# Side-chain replacements in a minibinder against a ParB/Sulfiredoxin domain

A loop phenylalanine, set between an aspartate and a proline a short way along the chain, marked the site on the target, a ParB/Sulfiredoxin domain-containing protein from a Candidatus Bathyarchaeota archaeon. All structures and binding effects were computed rather than measured, and may be mistaken.

Target sequence: MRLAHRIPLGDVALEIALIPTGRLRLHEETIPELTEEIASSIEREKVLKNPIMVDKSSYVVLDGMHRVEAAKRVGCGRVPACLVDYFHPAVKVGVWYRAIDGESLTETVEALASKLKLRLRESSLRGAEEALSRGLASASFLTKGKCFIVEGKGGLKEAYRIVKLLEEGLVKVGKKVGYETEVDAKNKLLHGKVKMVMAVPPVKKEDVVSFGLSGSPFPHKVTRHVVPARPMRVNAPLSLLKDKSLSLEEASALLAKSLSGRRVRRIPPGSMFEGRRYEEEIFLFE

Starting minibinder, 92 residues: GSEERRAIARALEEVADALFKKVMKPLMKRKYNLYKALQSGKVSGKEKAEIRRAIEEISEAFMEPIEEYAAIIKVINAHLRAADEEDRRRRQ

Computed backbone of the complex, before any changes:
Amino acid sequence: MRLAHRIPLGDVALEIALIPTGRLRLHEETIPELTEEIASSIEREKVLKNPIMVDKSSYVVLDGMHRVEAAKRVGCGRVPACLVDYFHPAVKVGVWYRAIDGESLTETVEALASKLKLRLRESSLRGAEEALSRGLASASFLTKGKCFIVEGKGGLKEAYRIVKLLEEGLVKVGKKVGYETEVDAKNKLLHGKVKMVMAVPPVKKEDVVSFGLSGSPFPHKVTRHVVPARPMRVNAPLSLLKDKSLSLEEASALLAKSLSGRRVRRIPPGSMFEGRRYEEEIFLFE
Amino acid sequence: GSEERRAIARALEEVADALFKKVMKPLMKRKYNLYKALQSGKVSGKEKAEIRRAIEEISEAFMEPIEEYAAIIKVINAHLRAADEEDRRRRQ
């Protein structure tokens, strides 16, 4: 494999390469509307700006799954990827808790669980979290008062199917659902900024690999990945990604040449970039 | 028939699960622990080189199990698709 660029970071490296779209394994479902929006942006701008984050061993996509689908939609046979060793400790995986707001939330959850034939059980906060970690709950609803366990022993795939149904049901009846880290969701609950949190089962790196290899992805917005750093604005030309007359090696050499002439600015962790806050350091190609 | 295909798929799922749990998962865990050792600051330059070689060897050893797992999954999915198609034809 020919690399377009390499960023050494101590005992881990980030390797920018072009990867055939057919080798990539997605671990989450994509939203068609968001995919179309990204596809339109790529066509208008004539570049795919930011490489996707990919495990170098399994080719499971860690971040950028909508960009992969969008690239396919516009006819790209290859995409710019940042390859990393997923099992390096600097790569972290968490999950998105759901922060829920609106009126009559407990009654709404009870009605939805009844409609879906799910069994709710009252619990302490500790019991609700333990049930999730032990695989005895598909989800738990946390409030400042009572917590509720959605009982379920069907494994992670079944649990996340149920999470998707519960989320969709809440949105359908007009409740606001946001996505937060476990810590931020619980802090918002504690400080009264939201009235309810749907806590979800933990996901390990091996689960992500399993789901990606199996072709049975998680629903949208399940995993949250933090990587050692993110290369940004690689700006791979759309023509380069689509041109079937170029071999992968030829296309990679052209991208490498493009990148070698560009400055790289390091933006510190925790910075705002393009309207989003990044926990990771950004390596911005200029 | 479709019942036989689903039984084959279930048997293959057990094989894939065993491959993941008994082969792939231990390799993932060992690589993680070696990276932790490398970061500890308690190893010499010679020991660091040995640890890096071990990480690379595990990465190479992981390639065949990944391909085997993916191949088993492909066969599982083929049987399940055929079973679903058989069931649809019977209902017509």

Binder helix 1 lay across the target loop from Asp85 to Pro89 and reached Glu206, Val209 and Ser210 on a target helix. Binder helix 2 met Leu213 and Ser214 on that helix, along with target loop residues Ser57 and Ser58. Each candidate was made from the best design so far, the working design, and compared with it.

(1) Ile66→Tyr replaced a binder helix 2 residue that rested against target Ser57, Ser58 and Leu213. The replacement was predicted to reduce affinity greatly and was dropped. The complex could not be modelled reliably, so no contacts were available to explain the loss.

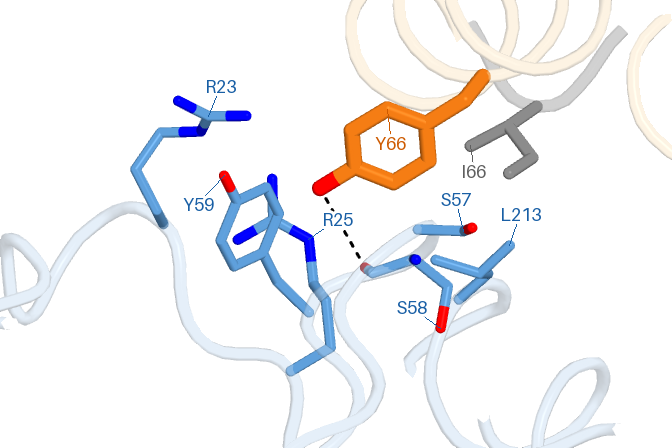
Binder Ile66→Tyr, with the old side chain in gray, the new one in orange and target residues, including Ser57, Ser58 and Leu213, in blue. Only one of the repeated predictions is pictured each time, with dashes for its possible hydrogen bonds; the text follows the consensus of the predictions, so the two can differ.

(2) Ile55→Arg altered a binder helix 2 residue that only grazed target Asp85. The computed effect on affinity was strongly detrimental, and isoleucine stayed. The binder's placement was uncertain, leaving no evidence that arginine could pair with the aspartate.

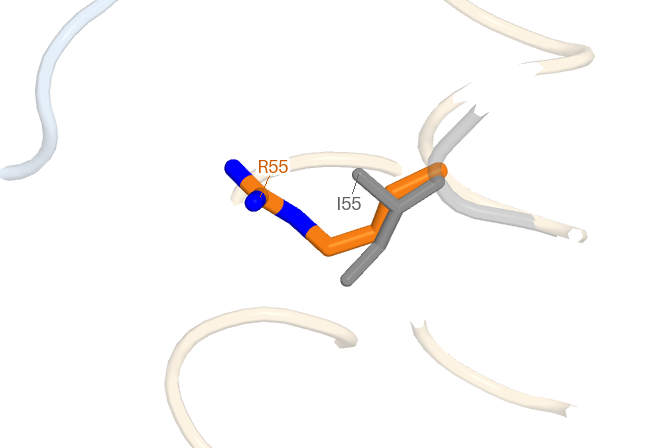
Binder Ile55→Arg, with the old binder laid onto the new pose and no target residue close enough to draw.

(3) Tyr32→Thr removed a ring on binder helix 1 that lay against target Pro89. Predicted binding went up, and this candidate became the working design. Threonine made only slight contact with target Phe87, and binder Lys36 lost its contact with Pro89. These sparser contacts did not explain the gain.

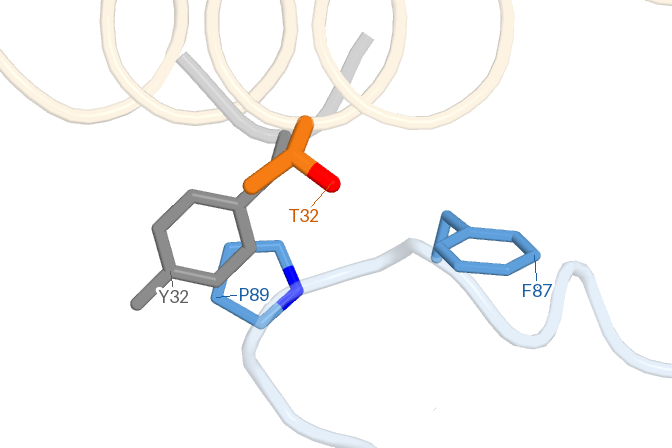
Binder Tyr32→Thr beside target Phe87 and Pro89.

(4) Ile66→Tyr, now alongside Thr32, again replaced the binder isoleucine touching target Ser57, Ser58 and Leu213. Modelled binding deteriorated sharply, and the candidate was set aside. Tyrosine contacted Ser58 and Leu213 and hydrogen-bonded to the Ser58 backbone, while binder Phe62 also reached Ser58. Two large rings one helical turn apart may have crowded this loop.

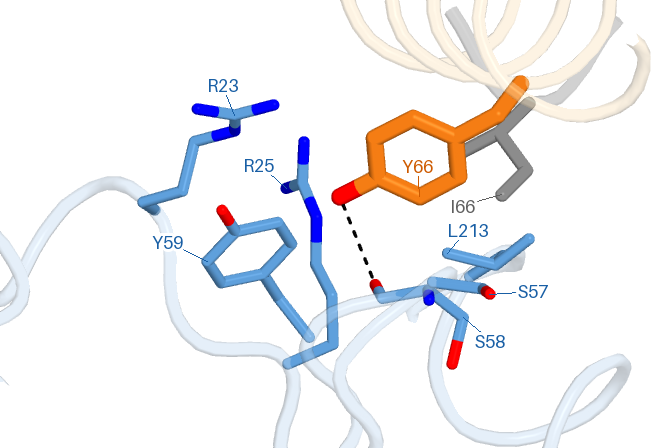
Binder Ile66→Tyr among target residues including Arg25, Ser58 and Leu213.

(5) Met28→Tyr changed the binder helix 1 residue nestled among target Phe87, Glu206 and Val209. The interface was predicted to become much weaker, so methionine was retained. Tyrosine kept Phe87 and Val209 but lost Glu206, and binder Phe62 came away from target Ser57. A flexible nonpolar chain probably fitted this junction of loop and helix better than a rigid ring.

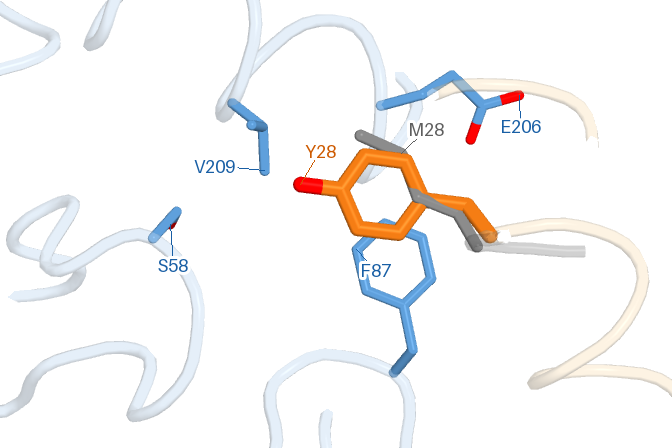
Binder Met28→Tyr with target Ser58, Phe87, Glu206 and Val209.

(6) Phe62→Leu and Ile66→Tyr were combined on binder helix 2, where phenylalanine touched target Ser57 and isoleucine touched Ser57, Ser58 and Leu213. Of the two designs, the candidate was the better predicted binder, and both replacements were carried forward. Binder Leu62 had no stable target contact, whereas Tyr66 kept the isoleucine's partners and added target Val209. Binder Lys36 regained target Pro89, and binder Ala70 met Leu213. Only Leu62 separated this candidate from candidate 4, suggesting that a smaller neighbor gave the tyrosine room, although leucine was not tested without it.

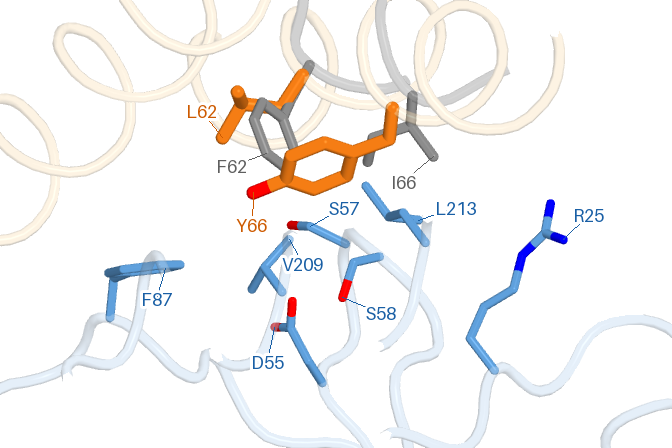
Binder Phe62→Leu and Ile66→Tyr with target residues including Ser57, Ser58, Val209 and Leu213.

(7) Ile55→Lys put a positive charge where the binder isoleucine brushed target Asp85. The replacement reduced predicted affinity and was not kept. Lysine found no lasting partner. Binder Gln39 gained a hydrogen bond to target Asp11, while binder Lys36 lost target Pro89. A nearby acid was apparently not enough to secure a salt bridge.

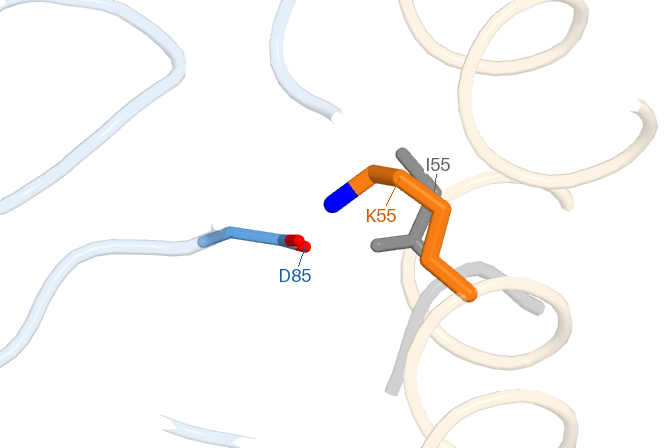
Binder Ile55→Lys near target Asp85.

(8) Gln39→Met exchanged a binder helix 1 residue in light contact with target Asp11, His88 and Pro89. No appreciable effect on affinity was predicted, and glutamine remained. Methionine settled against His88 and Pro89, so closer packing at this edge seemed to offer little net benefit.

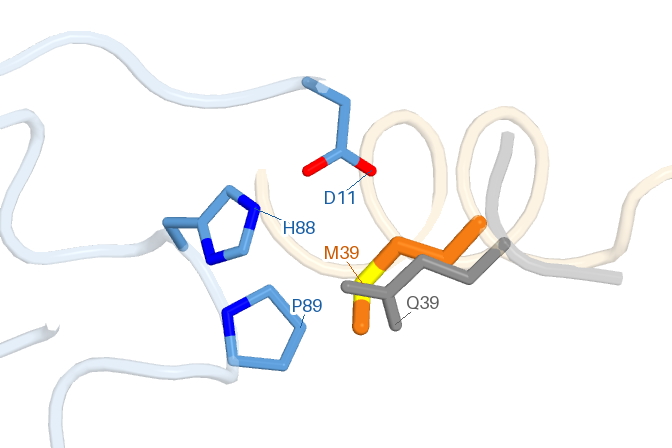
Binder Gln39→Met with target Asp11, His88 and Pro89.

(9) Ser59→Leu enlarged a binder helix 2 residue that skimmed target Ser57 and Asp85. Computed binding went down steeply, and serine was retained. Leucine reached target Lys56, but binder Lys36 and Ala70 lost target Pro89 and Leu213, respectively. Losses on both helices suggested that the added bulk shifted the binder's seating.

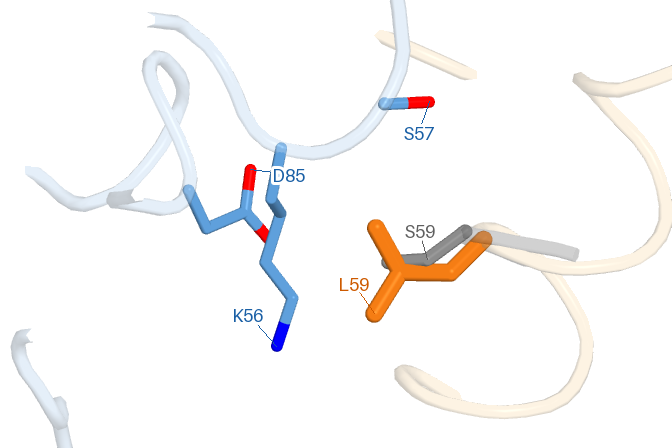
Binder Ser59→Leu beside target Lys56, Ser57 and Asp85.

(10) Ala61→Gln lengthened a binder helix 2 residue with no persistent target contact. Predicted binding held steady, and the working design was unchanged. Glutamine likewise found no partner, consistent with a position outside the interface.

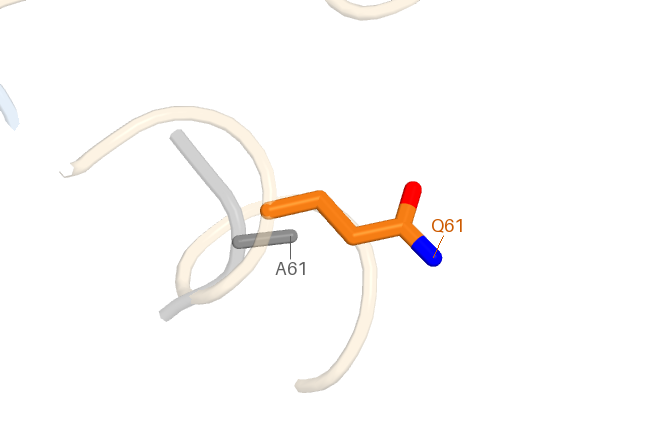
Binder Ala61→Gln, with no target residue near enough to draw.

(11) Gln39→Arg and Ala70→Leu were made together in the binder. The glutamine had lightly touched target Asp11, His88 and Pro89, and the alanine had rested on Leu213. The modelled interface became weaker, and neither was kept. Arginine formed a salt bridge with Asp11 and lay against His88 and Pro89, while leucine contacted target Arg25 and Leu213. However, binder Thr32 lost a hydrogen bond it had by then formed to the target Phe87 backbone, and binder Lys36 and Tyr66 lost target Pro89 and Val209. These losses may have outweighed the gains, but neither replacement could be singled out.

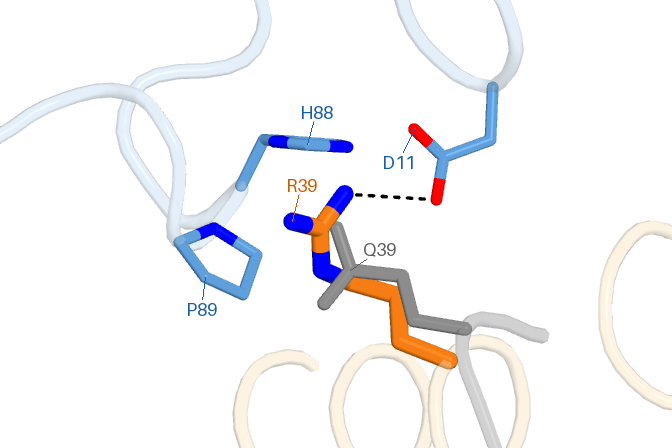
Binder Gln39→Arg with target Asp11, His88 and Pro89.

(12) Thr32→Phe replaced the binder residue hydrogen-bonded to the backbone of target Phe87. Neither design emerged as the better predicted binder, so threonine stayed. Phenylalanine traded that bond for packing against target Pro89, apparently an even exchange. Ring size alone was therefore unlikely to explain the poorer showing of tyrosine here.

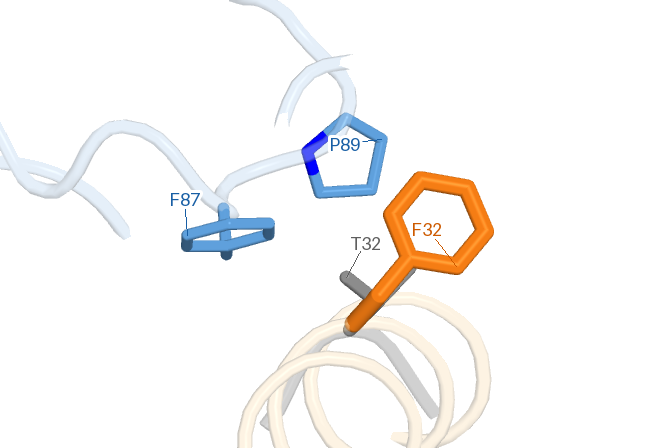
Binder Thr32→Phe beside target Phe87 and Pro89.

(13) Ser59→Asn and Tyr69→Leu were paired on binder helix 2. The serine had grazed target Ser57 and Asp85, and the tyrosine had hydrogen-bonded to Ser210 and leaned on Leu213. The pair greatly reduced predicted affinity and was dropped. Asparagine kept the light contacts and leucine kept Leu213, but the Ser210 bond disappeared, as did the contacts of binder Thr32, Lys36 and Tyr66 with target Phe87, Pro89 and Val209. Added bulk at 59, loss of the ring at 69, or both could have been responsible.

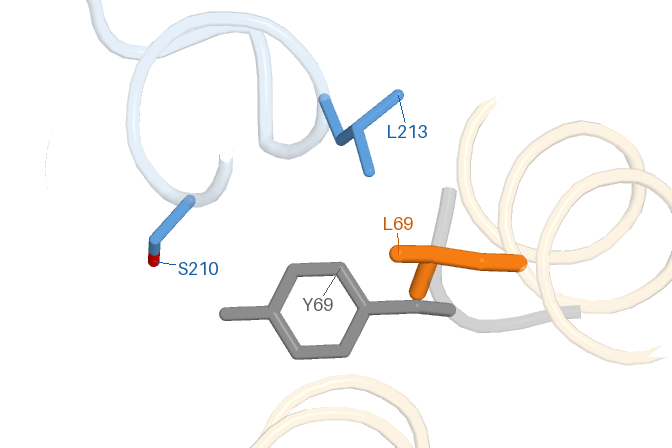
Binder Tyr69→Leu with target Ser210 and Leu213.

(14) Tyr69→Trp enlarged the binder ring that bonded to target Ser210 and touched Leu213. Essentially no effect on affinity was computed, and tyrosine remained. Tryptophan spread over target Ser210, Leu213 and Ser214 without the hydrogen bond, while binder Thr32 and Lys36 lost their links to target Phe87 and Pro89. Broader packing plausibly offset those losses.

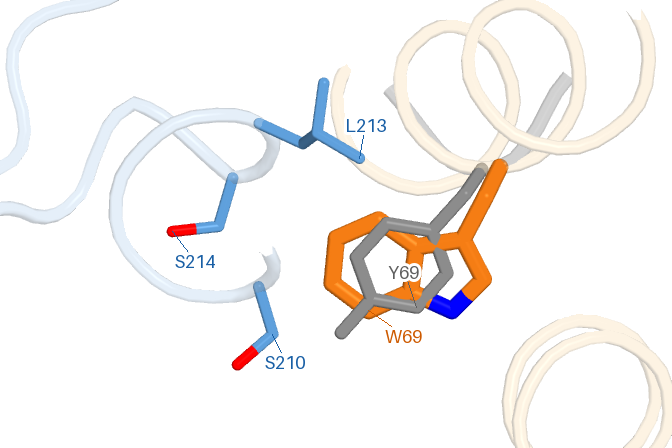
Binder Tyr69→Trp with target Ser210, Leu213 and Ser214.

(15) Ile73→Tyr changed a binder helix 2 residue lying against target Ser214. Predicted binding rose, and the replacement entered the working design. Tyrosine kept that contact, and binder Asn77 gained a hydrogen bond to the Ser214 backbone. The ring may have seated this stretch more favorably against the end of the target helix.

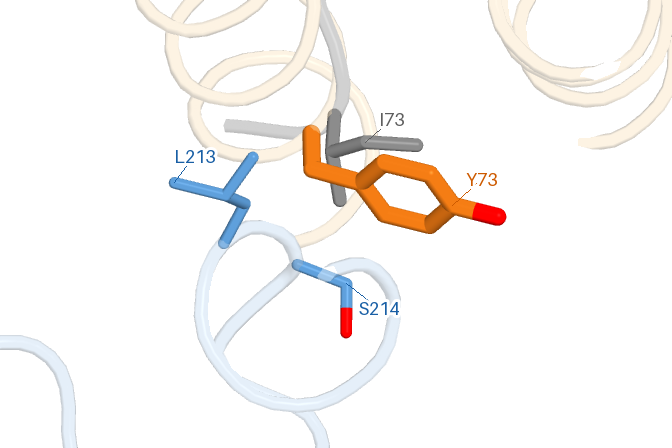
Binder Ile73→Tyr beside target Leu213 and Ser214.

(16) Ile55→Glu and Glu67→Lys were combined on binder helix 2, where isoleucine just reached target Asp85 and glutamate formed a salt bridge with target Arg25. Modelled binding held about steady, and neither was adopted. Binder Glu55 sat near the like-charged Asp85, and Lys67 had no stable partner. Both changes looked electrostatically unfavorable, so the contacts did not account for the result.

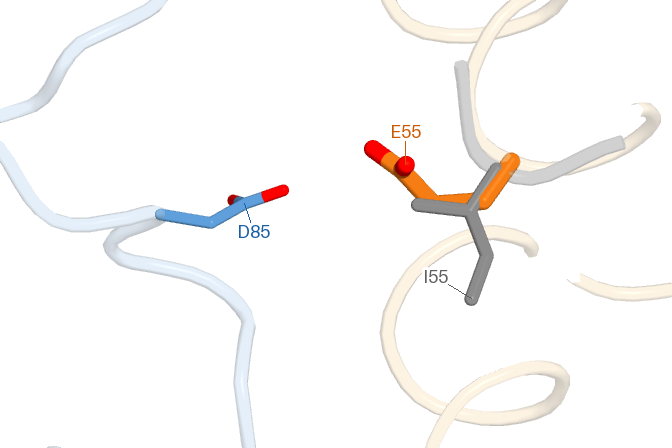
Binder Ile55→Glu near target Asp85.

(17) Phe20→Met replaced a binder helix 1 ring resting on target Glu206 and Ser210. The interface was predicted to become neither stronger nor weaker, and phenylalanine stayed. Methionine kept both contacts, suggesting that either nonpolar side chain could cover this patch. Binder Lys25 gained a salt bridge to Glu206 but approached the like-charged target Lys204, and binder Gln39 hydrogen-bonded to target Asp11.

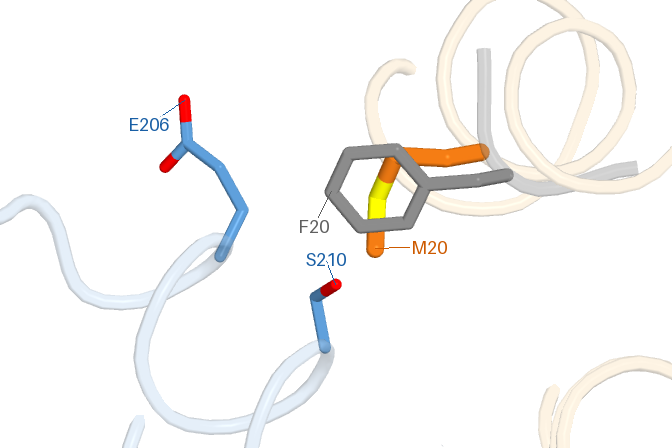
Binder Phe20→Met with target Glu206 and Ser210.

The best design overall was candidate 15, carrying Tyr32→Thr, Phe62→Leu, Ile66→Tyr and Ile73→Tyr. Its interface was modelled with confidence, and its predicted binding was far better than that of the starting design.

Final sequence: GSEERRAIARALEEVADALFKKVMKPLMKRKTNLYKALQSGKVSGKEKAEIRRAIEEISEALMEPYEEYAAIYKVINAHLRAADEEDRRRRQ

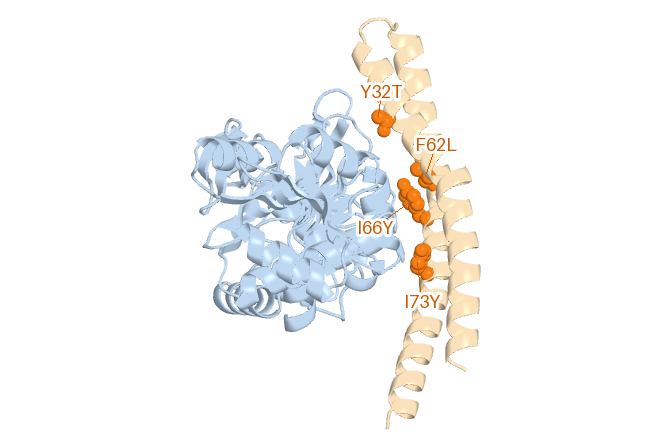
The whole final complex, with the target in pale blue, the binder in pale orange and side chains that differ from the start as orange spheres.

On binder helix 1, the predictions favored flexible Met28 among target Phe87, Glu206 and Val209, threonine or phenylalanine at 32, and phenylalanine or methionine at 20. Binder Lys31 and Tyr35, never varied, held target Asp85 through a salt bridge and a hydrogen bond. On binder helix 2, they favored aromatic side chains along the target helix from Val209 to Ser214: tyrosine at 66 together with leucine at 62, tyrosine or tryptophan at 69, and tyrosine at 73. They argued against tyrosine at binder position 28, Tyr66 beside Phe62, a positive charge at 55, and a bulky residue in place of Ser59.